# A nanobody against TusB, mutation by mutation

Let's begin with a histidine. It sat on a helix of our target, the sulfur relay protein TusB from Photobacterium, offering a ring that could both stack and hydrogen-bond. Facing it was our binder, a nanobody. Every structure and binding outcome here was computed, with no affinity measurement behind it.

The target sequence: MLHMIFSSPFQNRALQQCMAQLLPGDEILLLQDGVVAATAPGQLESVLTQGVAVYALDTDLLARGLAGRVVSEVEVIDHNRFVELTVCHPNCMKWA

The starting nanobody: EVQLVESGGGLVQAGGSLRLSCVASGITIEDHLIAWYRQPPGNERDWVATIFYDAAVYADSVKGRFTVSRDNAKNTLYLQMNSLEPEDTATYYCWDAFRDIWGQGTLVTVSS

In silico complex, binder last:
Amino acid sequence: MLHMIFSSPFQNRALQQCMAQLLPGDEILLLQDGVVAATAPGQLESVLTQGVAVYALDTDLLARGLAGRVVSEVEVIDHNRFVELTVCHPNCMKWA
Amino acid sequence: EVQLVESGGGLVQAGGSLRLSCVASGITIEDHLIAWYRQPPGNERDWVATIFYDAAVYADSVKGRFTVSRDNAKNTLYLQMNSLEPEDTATYYCWDAFRDIWGQGTLVTVSS
């Protein structure tokens, strides 16, 4: 399943709730204000150490001035890669 | 309220063309990831195409024959279907991934 995180971990608990419900093969995509988590050491530590793939959308990072601040374990993706991810997973879940 | 309304379906002969419309209200379609799905009679929904801004991806079965596009002024998504085959017969739906909403569907029947 692809989990789409739309809100900052400093605004609500959407990311934390998502991370508590991950199953094998699930991936995380950070969108809109959710991309803030890609720059915050420790917000993703538990899932990154388990080898869970975490992505962040490049245009959302750029719009927030965060493009140069992404932790190395998070993959920055463009619109084409985002569309491909939504096709590769049987289901997408929204967290806001 | 958020709503998607499909139209433009009908009966067409094999080799023909149709253009389907998906009119959105309650969202700005330009900023959303929208997909076309189809449900052949007696079968499950199949993915057809997805669009997000300038990015579009198509199922292999429709690649080169179908094209998605948007008219942002009309808040409308289009599916241009060319070289239609009987296997394209289905009810076609648009889906907004960000709201998890579906339209009511529009029926396309392709006769041999």

Numbering ran sequentially along each chain, with no antibody scheme. The histidine was the target's H79, and its helix continued through N80, F82, V83, E84, T86 and V87. Nearby lay target strand residues M4, L57, C92 and K94, and F6 on a loop. A script chose mutations in the binder, and each candidate was compared with the incumbent, the best design so far.

## T50M

We start in CDR2, where the binder's T50 rested against target V83. With methionine there, the binder was predicted to bind less strongly, so the starting design stayed. M50 reached target T86 instead, and binder F98 picked up target M4, but both position 50 and binder L33 lost V83. The longer side chain probably disturbed a close fit around that valine.

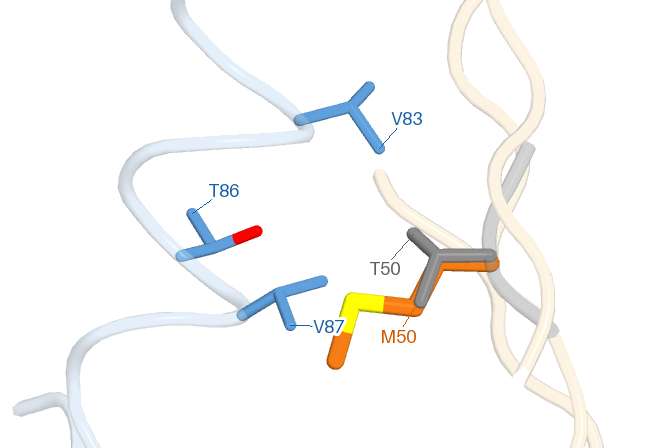
T50M beside target V83, T86 and V87, with the old side chain gray, the new one orange and target residues blue. Dashes in these pictures mark polar contacts in a single prediction; the discussion ignores those that don't recur across predictions.

## A97L

Over in CDR3, binder A97 only grazed target M4. Following A97L, the complex showed improved predicted binding, and this candidate became the incumbent. Leucine settled against target M4, T86 and C92, its backbone hydrogen-bonded to K94, and binder A55 gained contact with target V83. It seems alanine had left a largely nonpolar space unfilled between helix and strands.

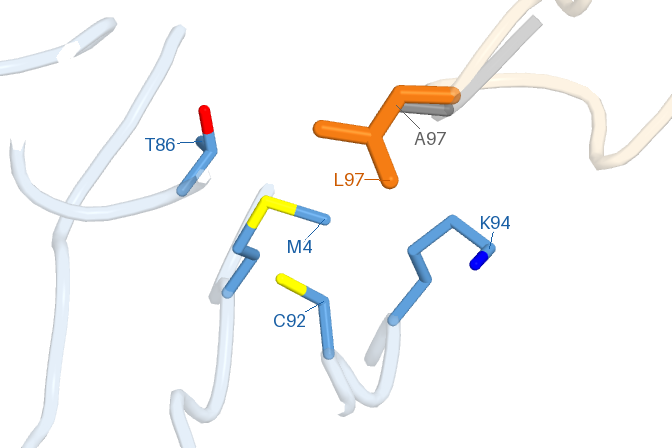
A97L with target M4, T86, C92 and K94.

## L33I+D54G

Binder L33, in CDR1, lay across target F82, V83 and T86, while D54 in CDR2 now just brushed H79. The L33I+D54G variant was predicted to bind far worse and was dropped. No reliable pose emerged, so we had no new contacts to read. Isoleucine branches closer to the backbone and glycine loosens a loop; either could have mattered.

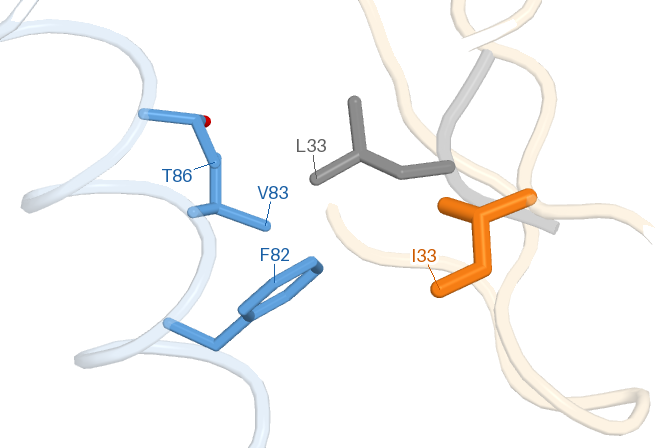
L33I with target F82, V83 and T86.

## F52S+D54Y+L97F

Binder F52 covered target L57, H79 and F82, D54 skimmed H79, and L97 met M4, T86, C92 and K94. Edited at all three positions, the binder was expected to bind far less strongly, and the incumbent held. The complex could not be modelled with confidence. Serine removed a broad ring, while the rings added elsewhere may have been hard to accommodate.

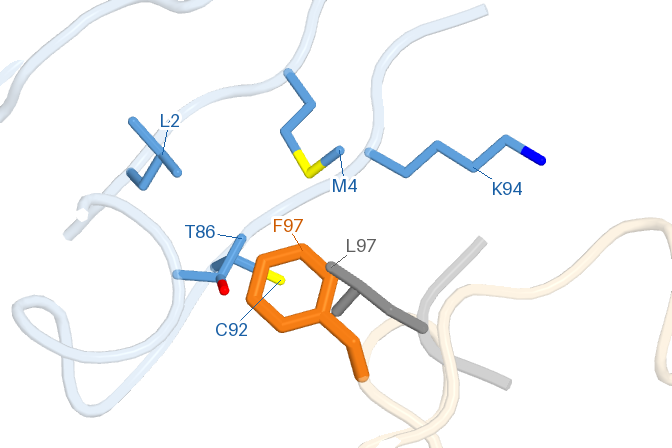
L97F with target L2, M4, T86, C92 and K94.

## T50W+F98I

Here T50 touched target V83, and F98 in CDR3 sat against the target's F6 and F82. Following T50W+F98I, predicted binding was severely impaired, with no dependable pose, and neither mutation was kept. Tryptophan plausibly crowded a spot where even methionine had fared poorly, though the loss of the ring at 98 could also explain it.

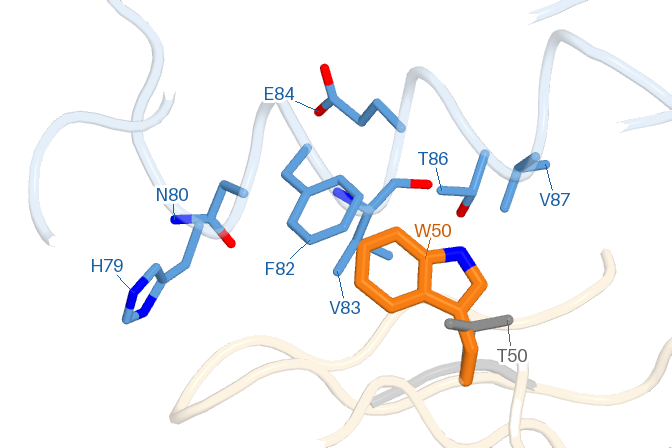
T50W, with the variant laid onto the earlier design's pose, near target H79, N80, F82, V83, E84, T86 and V87.

## F52Y

Now just a hydroxyl was added, to the binder ring that contacted target L57, H79 and F82. The F52Y variant was predicted to bind about as well, leaving the incumbent in place. Tyrosine kept H79 and F82 but let go of L57. Presumably the ring did the work, and the hydroxyl added little.

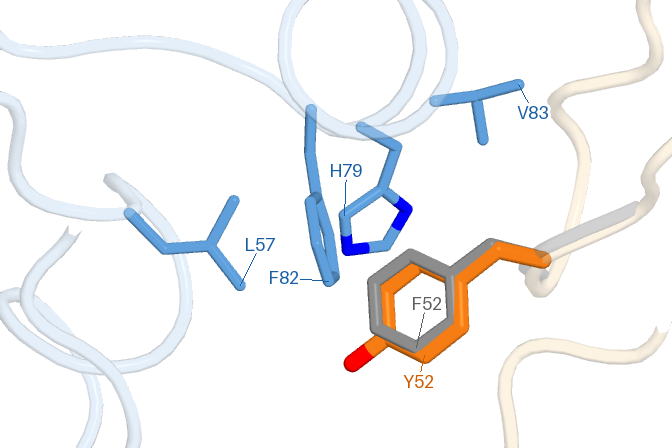
F52Y with target L57, H79, F82 and V83.

## L33Y+D54H+A55W

Binder L33 spanned target F82, V83 and T86, D54 lightly touched H79, and A55 nestled against H79, N80 and V83. With these replacements, the binder was computed to bind far less strongly and was set aside. It had no trustworthy placement. Each mutation brought a larger ring toward the same helix, so crowding was a reasonable guess, though we could not say where.

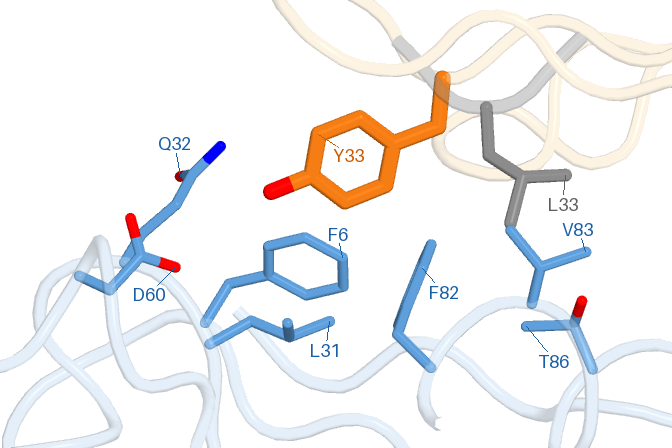
L33Y with target F6, L31, Q32, D60, F82, V83 and T86.

## A55Q

This candidate changed only the binder's A55, whose methyl group lay by target H79, N80 and V83. Following A55Q, modelled binding was badly impaired, and alanine stayed. No convincing pose was found, and this time one mutation was responsible. Glutamine was probably too long and polar for a position so close to the helix.

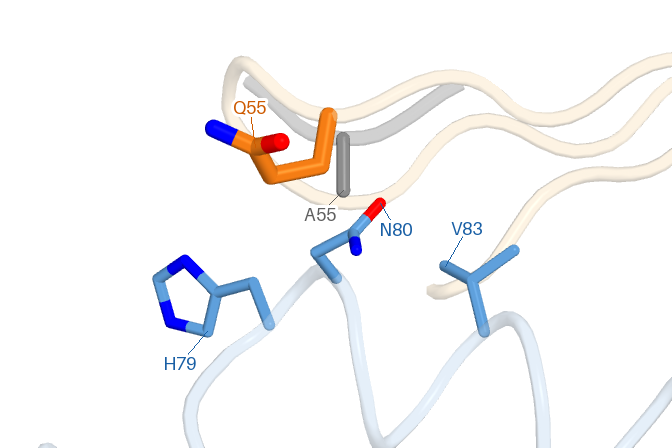
A55Q with target H79, N80 and V83.

## F52Y+D54E+V57R

All three sites were in CDR2: F52 against target L57, H79 and F82, D54 at the fringe of H79, and the binder's V57 on target V83. The F52Y+D54E+V57R variant was predicted to bind better and took over as incumbent.

Y52 retained the phenylalanine's partners. E54, longer than aspartate by one carbon, lay against target H79 and hydrogen-bonded to it. R57 kept V83 and added a hydrogen bond to N80. Since F52Y alone had been neutral, the gain likely came from the longer polar side chains reaching the helix, but their shares were unknown.

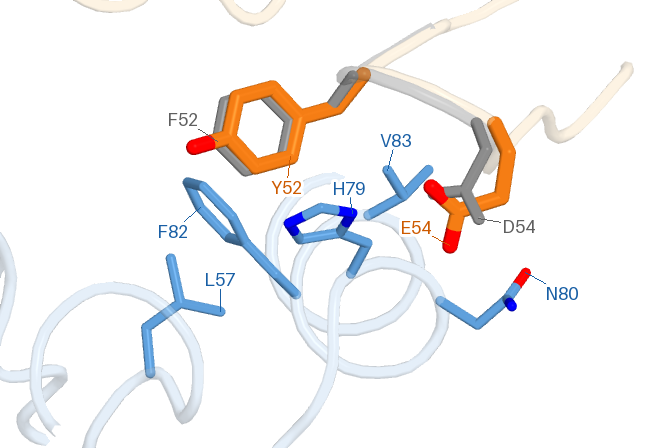
F52Y and D54E with target L57, H79, N80, F82 and V83.

## A55S+R57G

Binder A55 touched target H79, N80 and V83, and R57 bonded to N80 while leaning on V83. Given serine and glycine instead, the binder was expected to bind far less strongly, so the incumbent remained.

Notice that S55 did hydrogen-bond to target N80, including its backbone. But it lost V83, which G57 hardly reached. Binder L33 also came away from V83 and T86, and E54 no longer lay snugly against H79. The new hydrogen bonds apparently could not repay the lost packing.

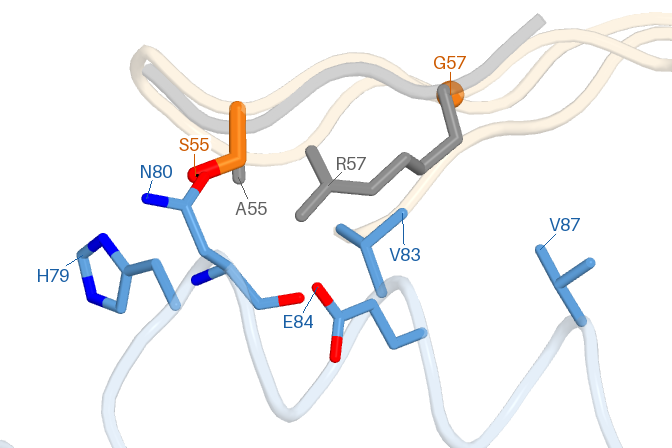
A55S and R57G with target H79, N80, V83, E84 and V87.

## T28S+A55G

Binder T28, in CDR1, had no lasting contact with the target, whereas A55 met H79, N80 and V83. Following T28S+A55G, the complex showed greatly impaired predicted binding and no credible pose, and the pair was discarded. Glycine was the likelier culprit, since it removed a contacting methyl group and freed the backbone, but it was not tested alone.

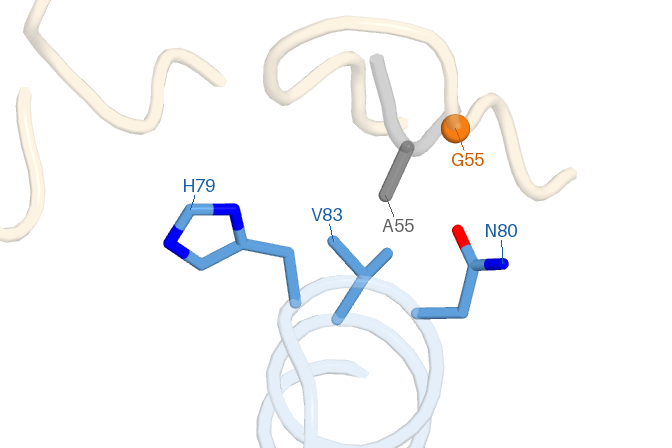
A55G with target H79, N80 and V83.

## R57M+D100E

Binder R57 engaged target N80 and V83, while D100 in CDR3 rested on target K94. The R57M+D100E variant was predicted to bind better and became the incumbent.

M57 gave up the hydrogen bond and lay farther along the helix, on target E84 and V87. E100 only skimmed C92 and K94, and binder L97 lost its backbone bond to K94. Methionine's flexible, nonpolar chain may have suited that stretch of helix, but the contacts did not clearly explain the gain, and neither mutation was isolated.

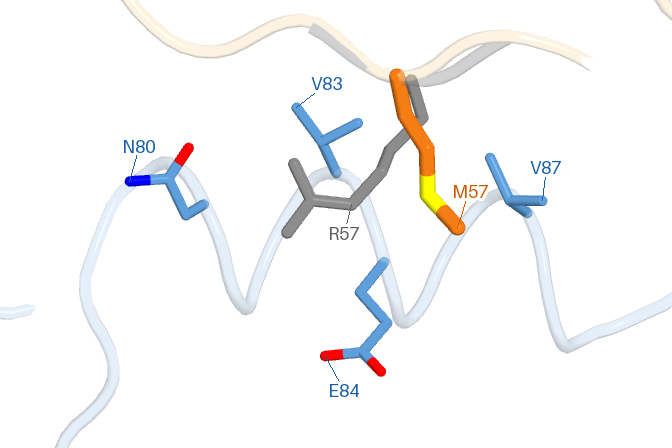
R57M with target N80, V83, E84 and V87.

## L33P+M57I+F98L

Binder L33 contacted target F82, V83 and T86, M57 contacted E84 and V87, and F98 contacted F6 and F82. So edited, the binder was predicted to bind less strongly, and the incumbent stood.

P33 held only F82, I57 traded V87 for V83, and L98 held only F6. Binder L97 lost target C92 but regained its bond to K94, and E100 formed a salt bridge with that lysine. Once more, polar gains seemed not to offset thinner nonpolar contact.

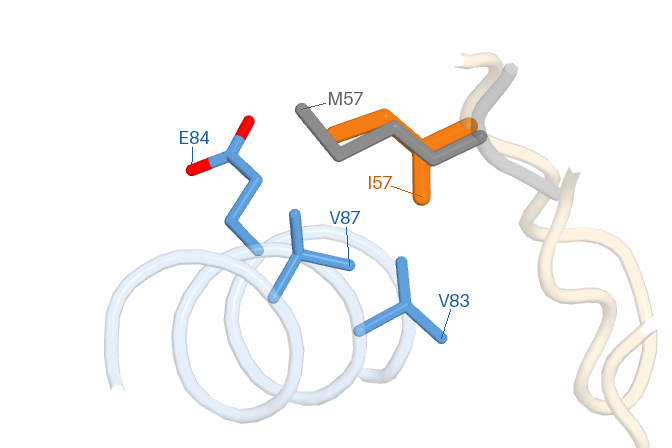
M57I with target V83, E84 and V87.

## T50I+Y52R+L97N

Binder T50 sat on target V83, Y52 on H79 and F82, and L97 on M4, T86 and C92. Following T50I+Y52R+L97N, computed binding was sharply impaired, and nothing was carried forward. The binder's placement was left uncertain. Putting a charge and an amide where a ring and a leucine had covered mostly nonpolar surface was probably costly, and isoleucine may have contributed.

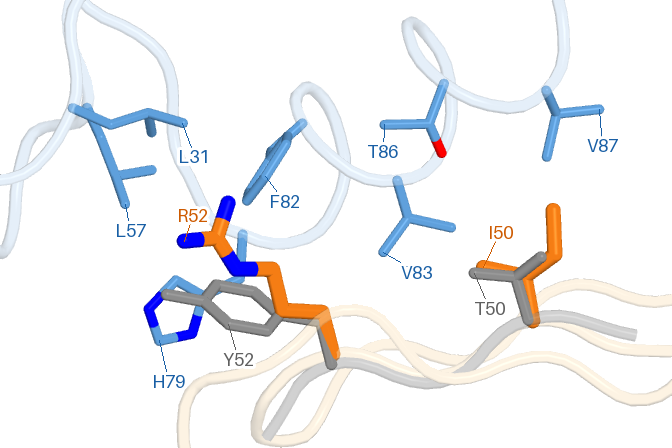
Y52R and T50I, with the variant laid onto the earlier design's pose, near target L31, L57, H79, F82, V83, T86 and V87.

## T50V+Y52V+E54L

Binder T50 met target V83, Y52 met H79 and F82, and E54 hydrogen-bonded to H79. The T50V+Y52V+E54L variant was predicted to bind far worse and was rejected. It was modelled in a different pose, with V50 on target F10, V52 on V36 and L66, and L54 on G65. Without the ring and the carboxylate, CDR2 may have lost what located it on the histidine.

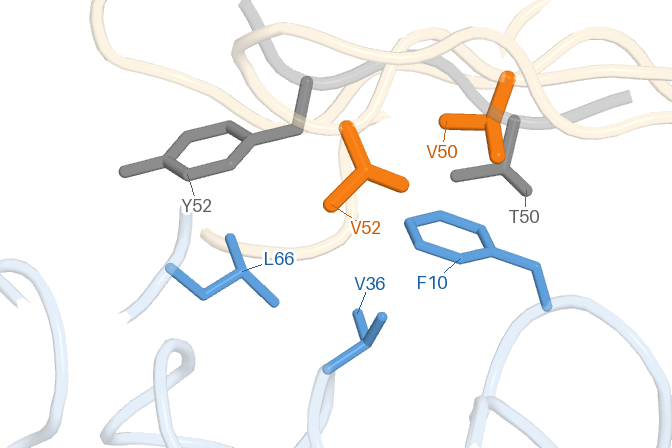
Y52V and T50V, with the old binder laid onto the new pose, near target F10, V36 and L66.

## Y53N+A55Q+F98V

Binder Y53 leaned on target H79, A55 on H79 and N80, and F98 on F6 and F82. Carrying these mutations, the binder was expected to bind far less strongly, and the incumbent was retained. No pose could be trusted. A55Q alone had done similar damage in an earlier design, so we learned little about the two lost rings.

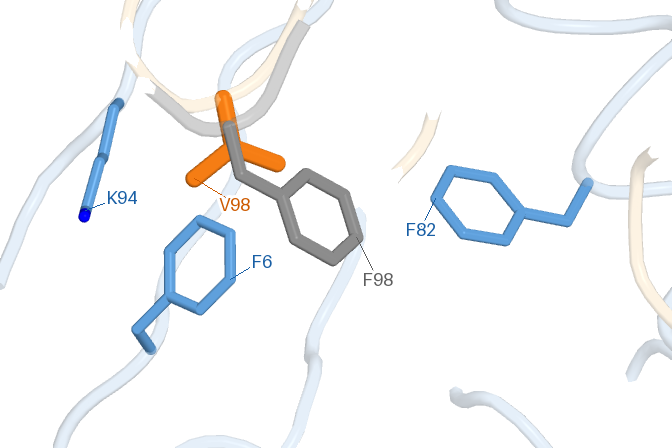
F98V, with the variant laid onto the earlier design's pose, near target F6, F82 and K94.

## Y52L+F98I

Binder Y52 and F98 both touched target F82, with Y52 also on H79 and F98 on F6. Following Y52L+F98I, predicted binding fell steeply, no firm pose emerged, and the incumbent stayed. Both replacements were hydrophobic, which suggested that at least one position also needed a ring's size or flat shape.

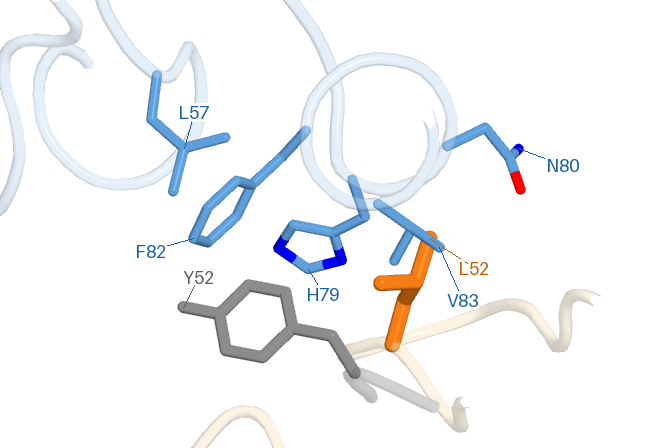
Y52L, with the variant laid onto the earlier design's pose, near target L57, H79, N80, F82 and V83.

## What the target favored

The best design, then, carried F52Y+D54E+V57M+A97L+D100E relative to the start. It was predicted to bind far better than the starting nanobody, with a confidently modelled interface.

Its sequence: EVQLVESGGGLVQAGGSLRLSCVASGITIEDHLIAWYRQPPGNERDWVATIYYEAAMYADSVKGRFTVSRDNAKNTLYLQMNSLEPEDTATYYCWDLFREIWGQGTLVTVSS

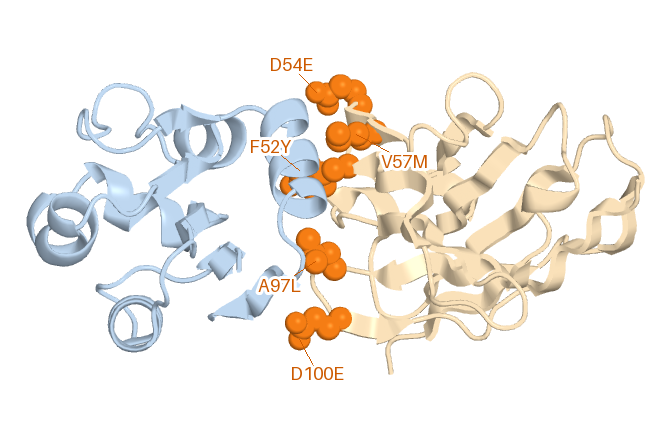
The whole final complex, with the target pale blue, the binder pale orange and side chains that differ from the start as orange spheres.

So what should we take away? The predictions favored close, mostly nonpolar coverage of the target helix from H79 to V87. Around H79, they favored phenylalanine or tyrosine at binder position 52, with Y53 beside it and E54 supplying a hydrogen bond. Along the helix, the best design kept L33 across F82, V83 and T86 and a compact T50 on V83, with M57 on E84 and V87 and the framework's W47 also on V87. In CDR3, leucine at 97, reaching target M4, T86 and C92, was the only gain traced to a single mutation, while F98 bridged the target's F6 and F82.

The predictions disfavored long side chains at binder position 50, every tested replacement of A55, and candidates lacking a ring at 52 or 98, although much of that evidence came from combined mutations. They also argued against giving up nonpolar packing for an extra hydrogen bond or salt bridge.